Mutating a minibinder against a Streptomyces phosphoribosyltransferase domain-containing protein

The binder covers a largely hydrophobic surface on its target, a phosphoribosyltransferase domain-containing protein from Streptomyces. Target helices present tryptophan, proline and isoleucine, neighbouring strands add aromatic and branched side chains, and loops supply an arginine and another tryptophan.

Target sequence: MSGTPMWRRDRLLTISWEAMGRMLNGLADDIRASDFVPTVVAGIARGGLPPAIALSNQLAIEDFRILGIPRNTSNSRYSERDEAVLNYVVPQRSFSGAHVLLVDDIMGDGGTMALAKSTVLELGAAEVRTVVVVRNLGAANTADFQAVEVDDWTVFPWEAPPGAGELAVPLRV

Starting minibinder, 82 residues: DDEDDEIEEKIEEIEKKIAEYDKKIKKNEDGNPEVVMLLNFAKKLLKVLKESKNPDGVKDILKVLKKFLKQLEDLLEKEKKS

Predicted starting complex, target first:
């Protein structure tokens, strides 16, 4: 049980620009159809920035912010507090009363998203809803909006393509 | 200080490159959607970069911007061959 990896290791799932466009359109449609009307889009650096920018543009939300949430990189193997920590918000603006769409590219174990959400709420946001492009099938938590659920390691279209020795299969959406 | 000057020089270089790509895409009225998307991503990040003073925020923005610009350059070279 504990030896089962969270992600597949026998292939990569590649995401073309065309597939990404369709997924982002679908996410925007889902958000527009919901009862949530965001006033701020916040992208979790670095991987969340492309989908956050796309959604900010598609939803016409001018207030765009970037959250830096590096992992605690303690080398202690016995640390129970090796969790993500908020490092920055740019540009620096108040979250008081904001309706925040919080965006990342991947939800693995959900820890980064949970910290980001709780932090933005503590900074005064009235409401936070979460978005990911890719959610790991084994994750305990879900985002409020998500495009696909897979256990494959994914390669986004803005990332370096797989190497010659890497098995890759295109994502079909 | 010296870090602020270096960052401003990088911003000016990036802004010039984005303007050059923007001009090329406008000449092709039906630009490749991938190229348009990457350019819009780069423009948004440039705007935030110009408003940011946090060093770690600047570093993260620059790293992502460089990836977008590299992909833009590669895509535009492929279009020349078609």
């Amino acid at each position: 049980m504990s030896g089962t990896p969270m992600w597949r290791r026998d292939r990569l799932l590649t995401i073309s620009w065309e597939a990404m466009g369709r997924m982002l359109n679908g996410l925007a449609d889902d958000i527009r159809a919901s009862d949530f009307v965001p006033t701020v889009v916040a992208g979790i650096a670095r991987g969340g920035l492309p989908p956050a920018i796309a959604l900010s543009n598609q939803l016409a939300i001018e207030d765009f912010r970037i959250l830096g949430i590096p992992r605690n990189t303690s080398n202690s193997r016995y640390s129970e507090r090796d969790e993500a920590v908020l490092n920055y918000v740019v540009p620096q603006r108040s979250f008081s009363g904001a309706h925040v769409l919080l965006v990342d590219d991947i939800m693995g174990d959900g820890g980064t998203m949970a910290l980001a959400k709780s932090t933005v709420l503590e900074l005064g946001a009235a409401e936070v809803r979460t978005v990911v492009v890719v959610r790991n099938l084994g994750a305990a938590n879900t985002a409020d909006f998500q495009a696909v659920e897979v256990d494959d390691w994914t390669v986004f279209p803005w990332e370096a393509p797989p190497g010659a020795g890497e098995l890759a299969v295109p994502l079909r959406v | 200080d010296d870090e602020d000057d270096e960052i401003e020089e990088k911003i000016e270089e990036i802004e010039k490159k984005i303007a050059e790509y923007d001009k090329k895409i406008k000449k092709n009225e039906d630009g490749n959607p991938e190229v348009v998307m990457l350019l819009n991503f780069a423009k948004k990040l440039l705007k935030v970069l110009k408003e940011s003073k946090n060093p770690d925020g600047v570093k993260d923005i620059l790293k992502v911007l460089k990836k977008f610009l590299k992909q833009l350059e590669d895509l535009l070279e492929k279009e020349k061959k078609s």

The binder's second helix lies across target Trp17, Pro50, Ile53 and Phe64, while its third meets target Tyr88, Arg46 and Trp158. All structures and outcomes here are computed, with nothing measured at the bench. Each mutant is built on the current lead, initially the starting design, and compared with it. Mutations are always in the binder.

1. Predicted affinity after Asp56 to Gln and Lys63 to Ala is about unchanged. Gln56 keeps target Tyr88 but gives up the hydrogen bond to target Asn87. Ala63 still touches target Arg46, without placing a positive charge beside it. The lost bond and the relieved repulsion may offset each other, or both may matter little. Neither mutation is kept.

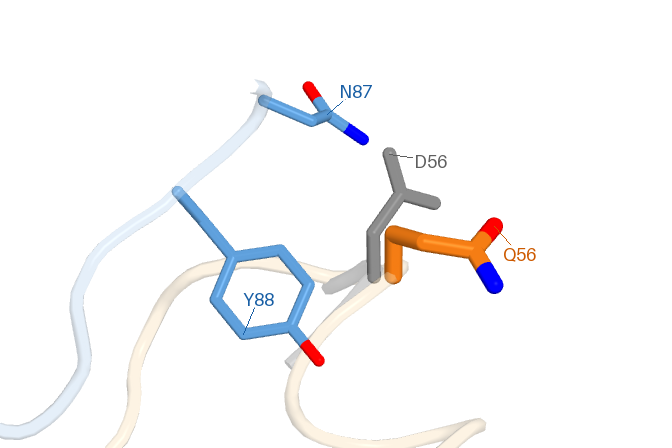
Asp56 to Gln beside target Asn87 and Tyr88, with the old side chain gray, the new one orange and target residues blue. Dashes in these pictures mark polar contacts in a single prediction; only those that persist from model to model count as bonds in the text.

2. Combining Phe41 to Leu, Leu45 to Tyr and Val64 to Ile appears severely detrimental to predicted binding. The original residues cover target Trp17, Pro50, Ile53, Ala54 and Arg46. The mutant cannot be placed reliably on the target, so its contacts are unknown. Crowding by the larger tyrosine near Ile53 is one possibility.

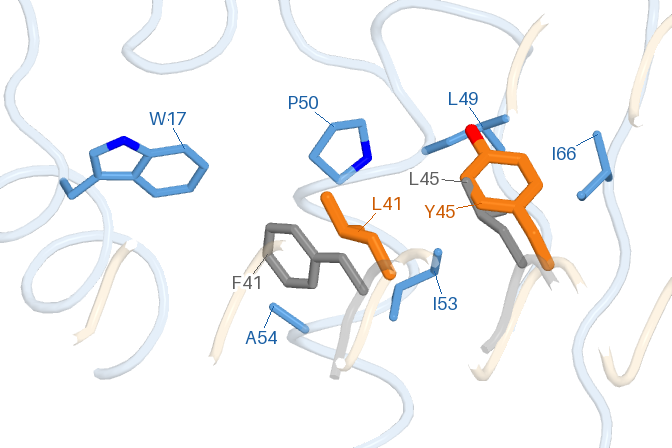
Phe41 to Leu and Leu45 to Tyr, with target Trp17, Pro50 and Ile53.

3. Introducing Phe41 to Val, Val48 to Ile and Gly57 to Ala is predicted to raise binding. Val41 keeps target Pro50 and Ile53 but releases Trp17 and Ala54, while binder Met37 gains target Leu24, Pro50 and Trp158. Removing the ring may let the flexible methionine settle into this hydrophobic patch. Ile48 retains target Phe64 and Ile66 but leaves Val90, and Ala57 rests a methyl group on target Tyr88 and Val90, which glycine hardly reached. Binder Lys44 loses its hydrogen bonds to target Ser56 and Asn57. No mutation can be credited alone, and all three pass into the current lead.

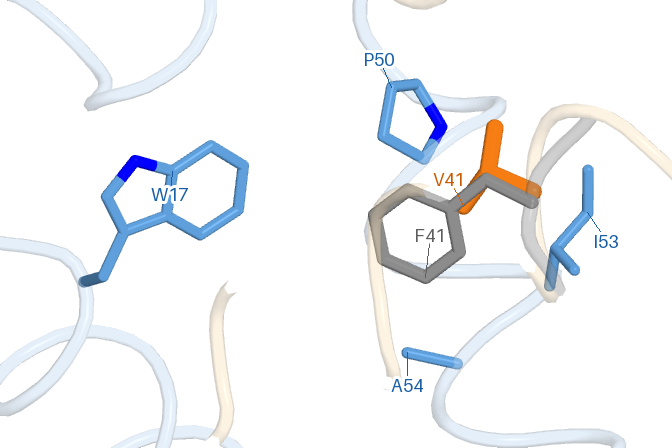
Phe41 to Val among target Trp17, Pro50, Ile53 and Ala54.

4. I'd call Glu34 to Pro with Val41 to Ile a predicted loser for binding. Position 34 still touches target Trp17, and position 41 target Pro50 and Ile53, but binder Met37 loses Pro50 and Trp158. The larger isoleucine may displace it, or proline may alter the helix nearby.

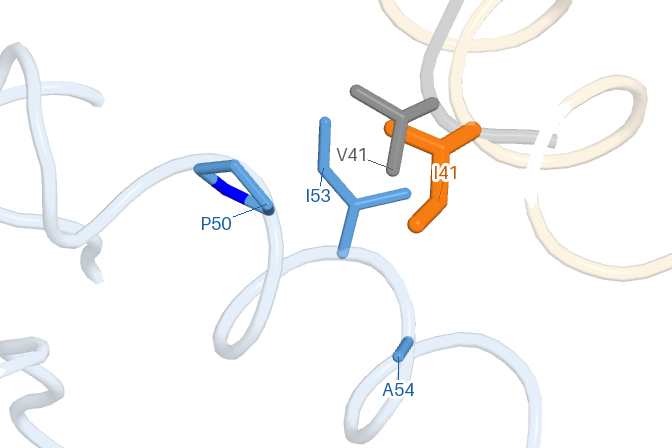
Val41 to Ile near target Pro50, Ile53 and Ala54.

5. With Glu34 to Pro, Val41 to Ile and Asp56 to Glu, affinity is expected to decrease. Binder Met37 again leaves target Pro50 and Trp158. Glu56 preserves the charge and touches target Asn87, but the longer side chain drops the hydrogen bond. A new contact between binder Leu75 and target Trp17 apparently fails to compensate.

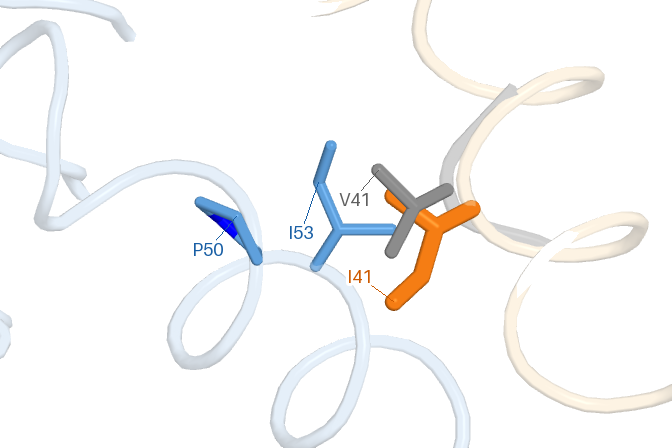
Val41 to Ile beside target Pro50 and Ile53.

6. Under Leu38 to Met and Asn54 to Phe, the modelled interaction is disfavoured. Met38 stays on target Trp17, and Phe54, in the binder's loop, reaches target Asn87 as well as Tyr88. However, binder Met37 and Val41 both lose target Pro50, and Met37 also loses Trp158. These central losses may outweigh the gain at the edge.

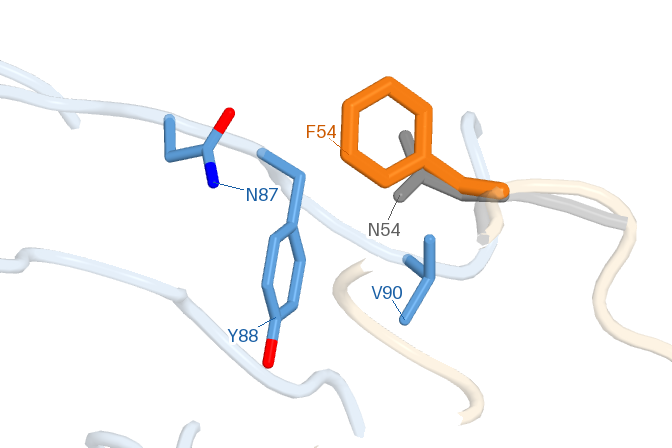
Asn54 to Phe near target Asn87, Tyr88 and Val90.

7. Computed affinity after Lys44 to Ser and Asp56 to Trp is reduced. Serine keeps target Ile53 but lacks the long aliphatic stem with which lysine reaches target Phe64. Trp56 lies against target Asn87 and Tyr88 without aspartate's hydrogen bond. Binder Met37 also leaves its hydrophobic patch, so several losses could contribute.

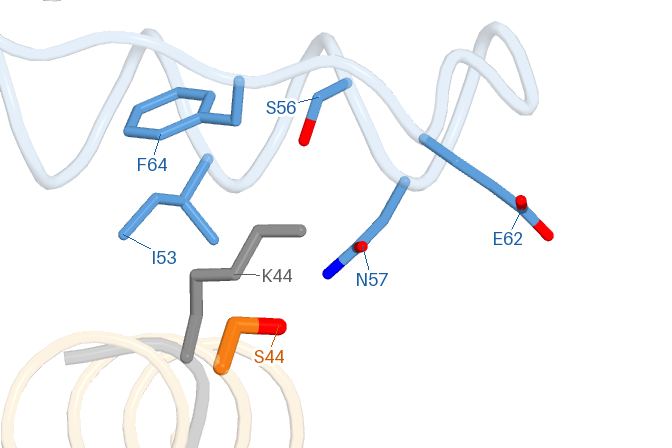
Lys44 to Ser near target Ile53, Asn57 and Phe64.

8. Pairing Lys24 to Glu with Ser52 to Ile appears inconsequential for predicted binding. Position 24, on the first helix, has no lasting target contact in either form. Ile52 meets target Val90 and Pro91, where serine only grazed Val90, and binder Glu51 gains a salt bridge to target Arg93. Binder Val64 loses target Pro50, perhaps cancelling these gains. The current lead stays.

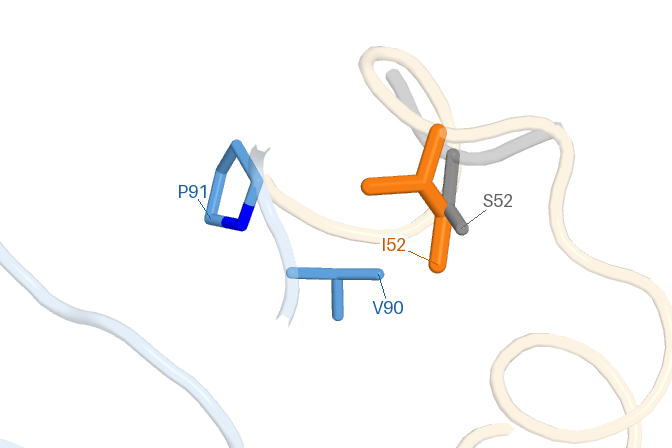
Ser52 to Ile beside target Val90 and Pro91.

9. Introducing Lys44 to Gln and Asp60 to Ser is predicted to lower binding sharply. Ser60 preserves the hydrogen bond to target Tyr88 but loses the salt bridge to Arg46 and the contact with Ala45. Gln44 loses target Phe64, and binder Met37 slips from its patch. Leaving the arginine without its acidic partner is a plausible cost, though this mutant does not isolate it.

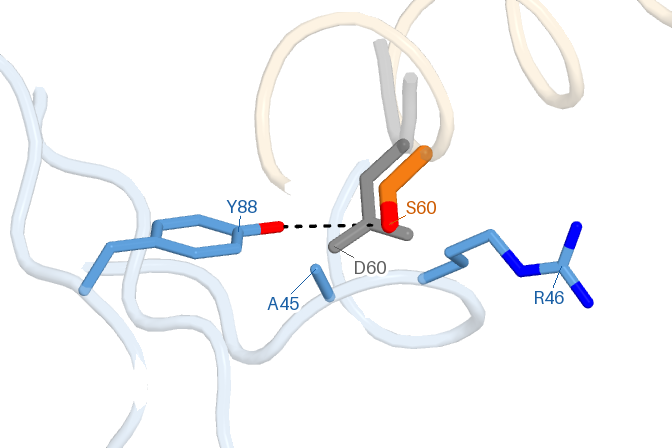
Asp60 to Ser among target Ala45, Arg46 and Tyr88.

10. I'd call Val41 to Ile with Asp56 to Gln a loser for modelled binding. Ile41 keeps valine's partners, while Gln56 drops the hydrogen bond to target Asn87. Binder Phe68 and Gln71 gain target Trp17, but Met37 loses target Leu24, Pro50 and Trp158. This again suggests that extra bulk at position 41 disturbs the methionine.

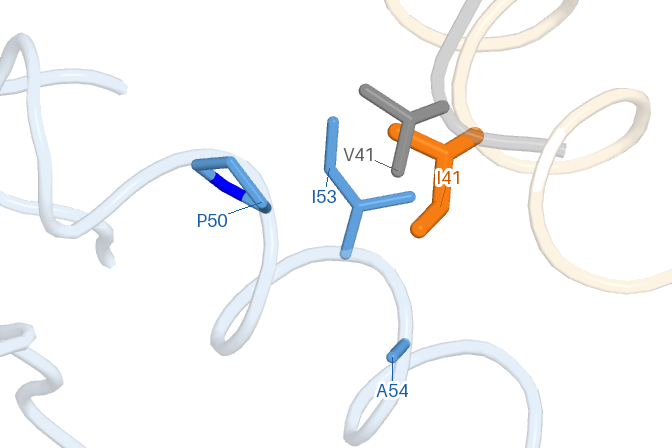
Val41 to Ile with target Pro50, Ile53 and Ala54.

11. With Ile48 to Val, Ala57 to Glu and Gln71 to Asn, affinity is expected to fall steeply. Val48 trades target Phe64 for Val90, and Asn71 replaces glutamine's packing on target Trp158 with a hydrogen bond to its backbone. Glu57 puts a charge against target Tyr88 and Val90, where shedding water is probably costly. Nearby, binder Asn54 loses Tyr88 and binder Asp56 loses its bond to target Asn87.

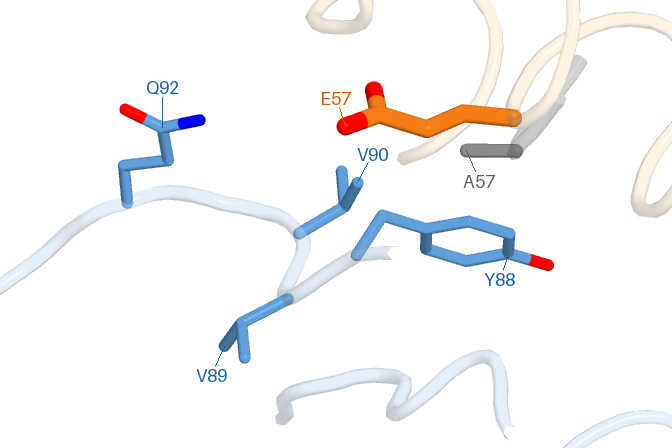
Ala57 to Glu beside target Tyr88 and Val90.

12. Under Val41 to Leu, Lys44 to Ser and Lys67 to Met, the predicted interaction is disfavoured. Leu41 leaves target Pro50 for Trp17 and Ala54, partly recalling the original phenylalanine, and binder Met37 loses its patch. Ser44 exchanges target Ile53 and Phe64 for a hydrogen bond to target Asn57. Met67 sits more closely on target Trp158 than lysine did, apparently without making up the difference.

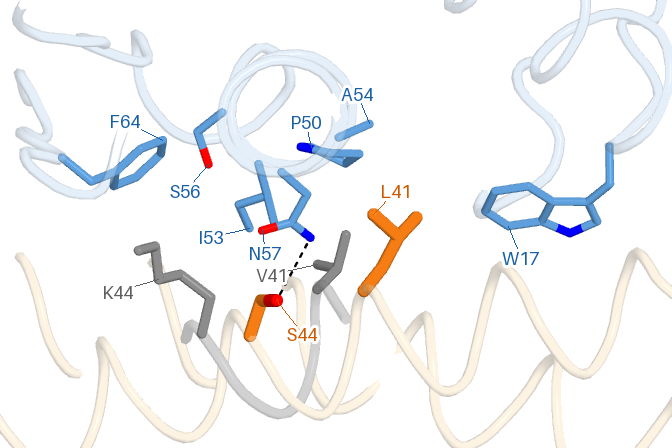
Val41 to Leu and Lys44 to Ser near target Trp17, Pro50, Ile53 and Asn57.

13. Predicted affinity after Glu34 to Asn, Val64 to Ser and Lys67 to Met is greatly reduced. Asn34 keeps target Trp17 and Met67 gains Trp158. Ser64, however, only skims target Arg46 and Leu49, where valine rested on Arg46 and Pro50. A small polar group probably leaves this spot underfilled, and binder Met37 loses its patch too.

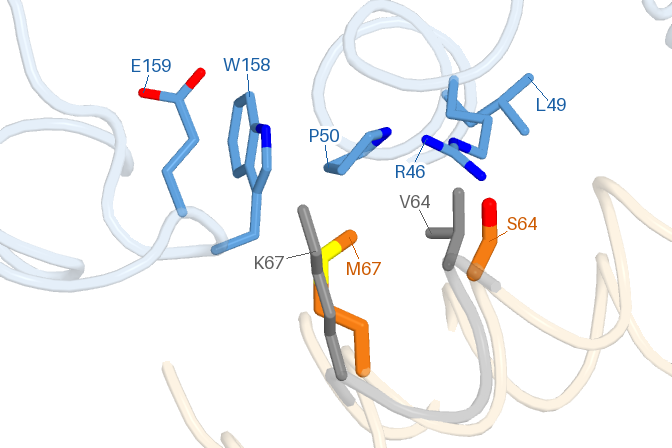
Val64 to Ser and Lys67 to Met near target Arg46, Pro50 and Trp158.

14. Combining Glu34 to Leu, Lys44 to Glu and Asp56 to Glu appears strongly detrimental to computed binding. Leu34 stays on target Trp17, but Glu44 loses target Phe64, Glu56 loses the bond to target Asn87, and binder Met37 leaves its patch. Reversing the charge at position 44 might also repel target Glu62, although no such contact is seen.

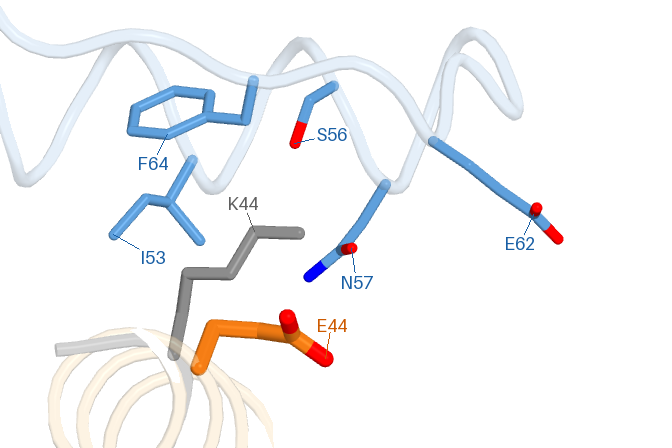
Lys44 to Glu near target Ile53, Glu62 and Phe64.

15. Introducing Asp56 to Trp and Ala57 to Phe is predicted to lower binding greatly. Trp56 keeps target Tyr88 but loses Asn87, while Phe57 adds target Ile66 to alanine's partners. At the other end of the interface, binder Met37 comes off its patch. The bulky rings may wedge the binder out of its close fit.

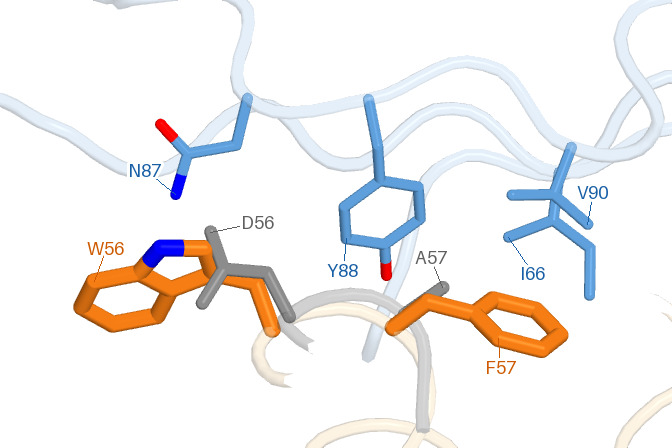
Ala57 to Phe and Asp56 to Trp among target Ile66, Asn87, Tyr88 and Val90.

16. I'd call Leu45 to Ala with Phe68 to Leu about neutral for predicted binding. Ala45 largely releases target Ile53, and Leu68 keeps target Pro50 while exchanging Trp158 for Trp17. Binder Met37 moves from its patch to target Gly21, binder Glu34 reaches target Glu18, and the backbone of binder Asn40 hydrogen-bonds to target Asn57. These gains may balance the losses. Neither mutation is kept.

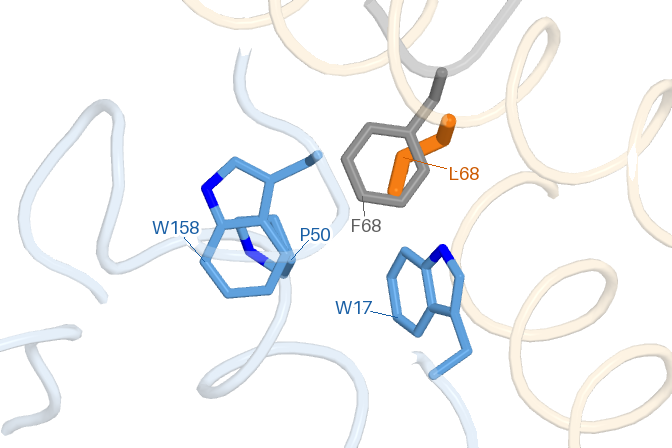
Phe68 to Leu among target Trp17, Pro50 and Trp158.

17. With Asp56 to Gln and Gln71 to Asn, affinity is expected to increase. Gln56 keeps target Tyr88 without bonding to Asn87. The shorter Asn71 retains the contact with target Trp158 and adds a hydrogen bond to its backbone, while binder Met37 stays in place. That bond is a plausible source of the gain, but neither mutation is tested alone, and each has appeared in a poorer combination. Both enter the current lead.

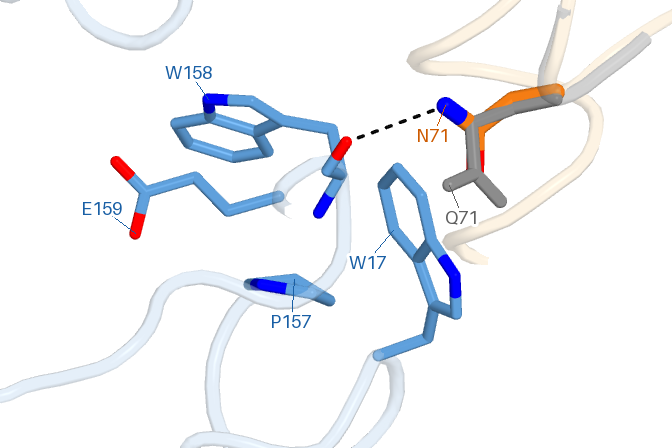
Gln71 to Asn near target Trp17, Pro157 and Trp158.

18. Under Glu34 to Pro and Val41 to Ile, the modelled interaction is disfavoured. Both positions keep their partners, but binder Met37 again loses target Pro50 and Trp158, and binder Asn40 leaves target Asn57. New contacts from binder Lys44 to target Phe64 and binder Leu75 to target Trp17 seem insufficient to compensate.

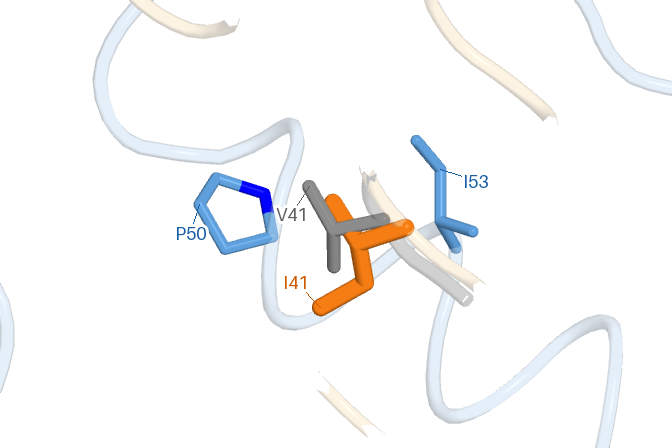
Val41 to Ile against target Pro50 and Ile53.

The best design overall is mutant 17, which carries Phe41 to Val, Val48 to Ile, Asp56 to Gln, Gly57 to Ala and Gln71 to Asn. It is predicted to bind better than the start, with a confidently modelled interface.

Final sequence: DDEDDEIEEKIEEIEKKIAEYDKKIKKNEDGNPEVVMLLNVAKKLLKILKESKNPQAVKDILKVLKKFLKNLEDLLEKEKKS

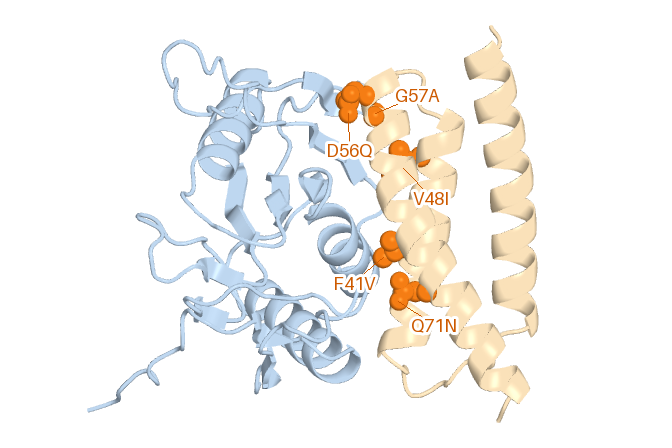
The final complex, with the target pale blue, the binder pale orange and side chains that differ from the start as orange spheres.

On the binder's second helix, the predictions favour hydrophobic side chains of fitting size: flexible Met37 against target Trp17, Leu24, Pro50 and Trp158, compact Val41 on target Pro50 and Ile53, and Ile48 on target Phe64 and Ile66. Met37 loses contacts in most poorer mutants, though also in a neutral one. A long lysine seems to suit position 44, beside target Ile53.

On the third helix, they favour small Ala57 against target Tyr88 and Val90, acidic Asp60 between target Arg46 and Tyr88, nonpolar residues at 64 and 68 over target Pro50, and a short amide at 71 for the backbone of target Trp158, accompanied by Gln56.

The predictions argue against enlarging Val41, replacing Lys44, putting charge or bulk at 57, and using serine at 60 or 64, although each lesson comes from combined mutations. Extra hydrophobic contacts from the binder's loop bring no predicted gain in mutants that also loosen the packing around target Pro50.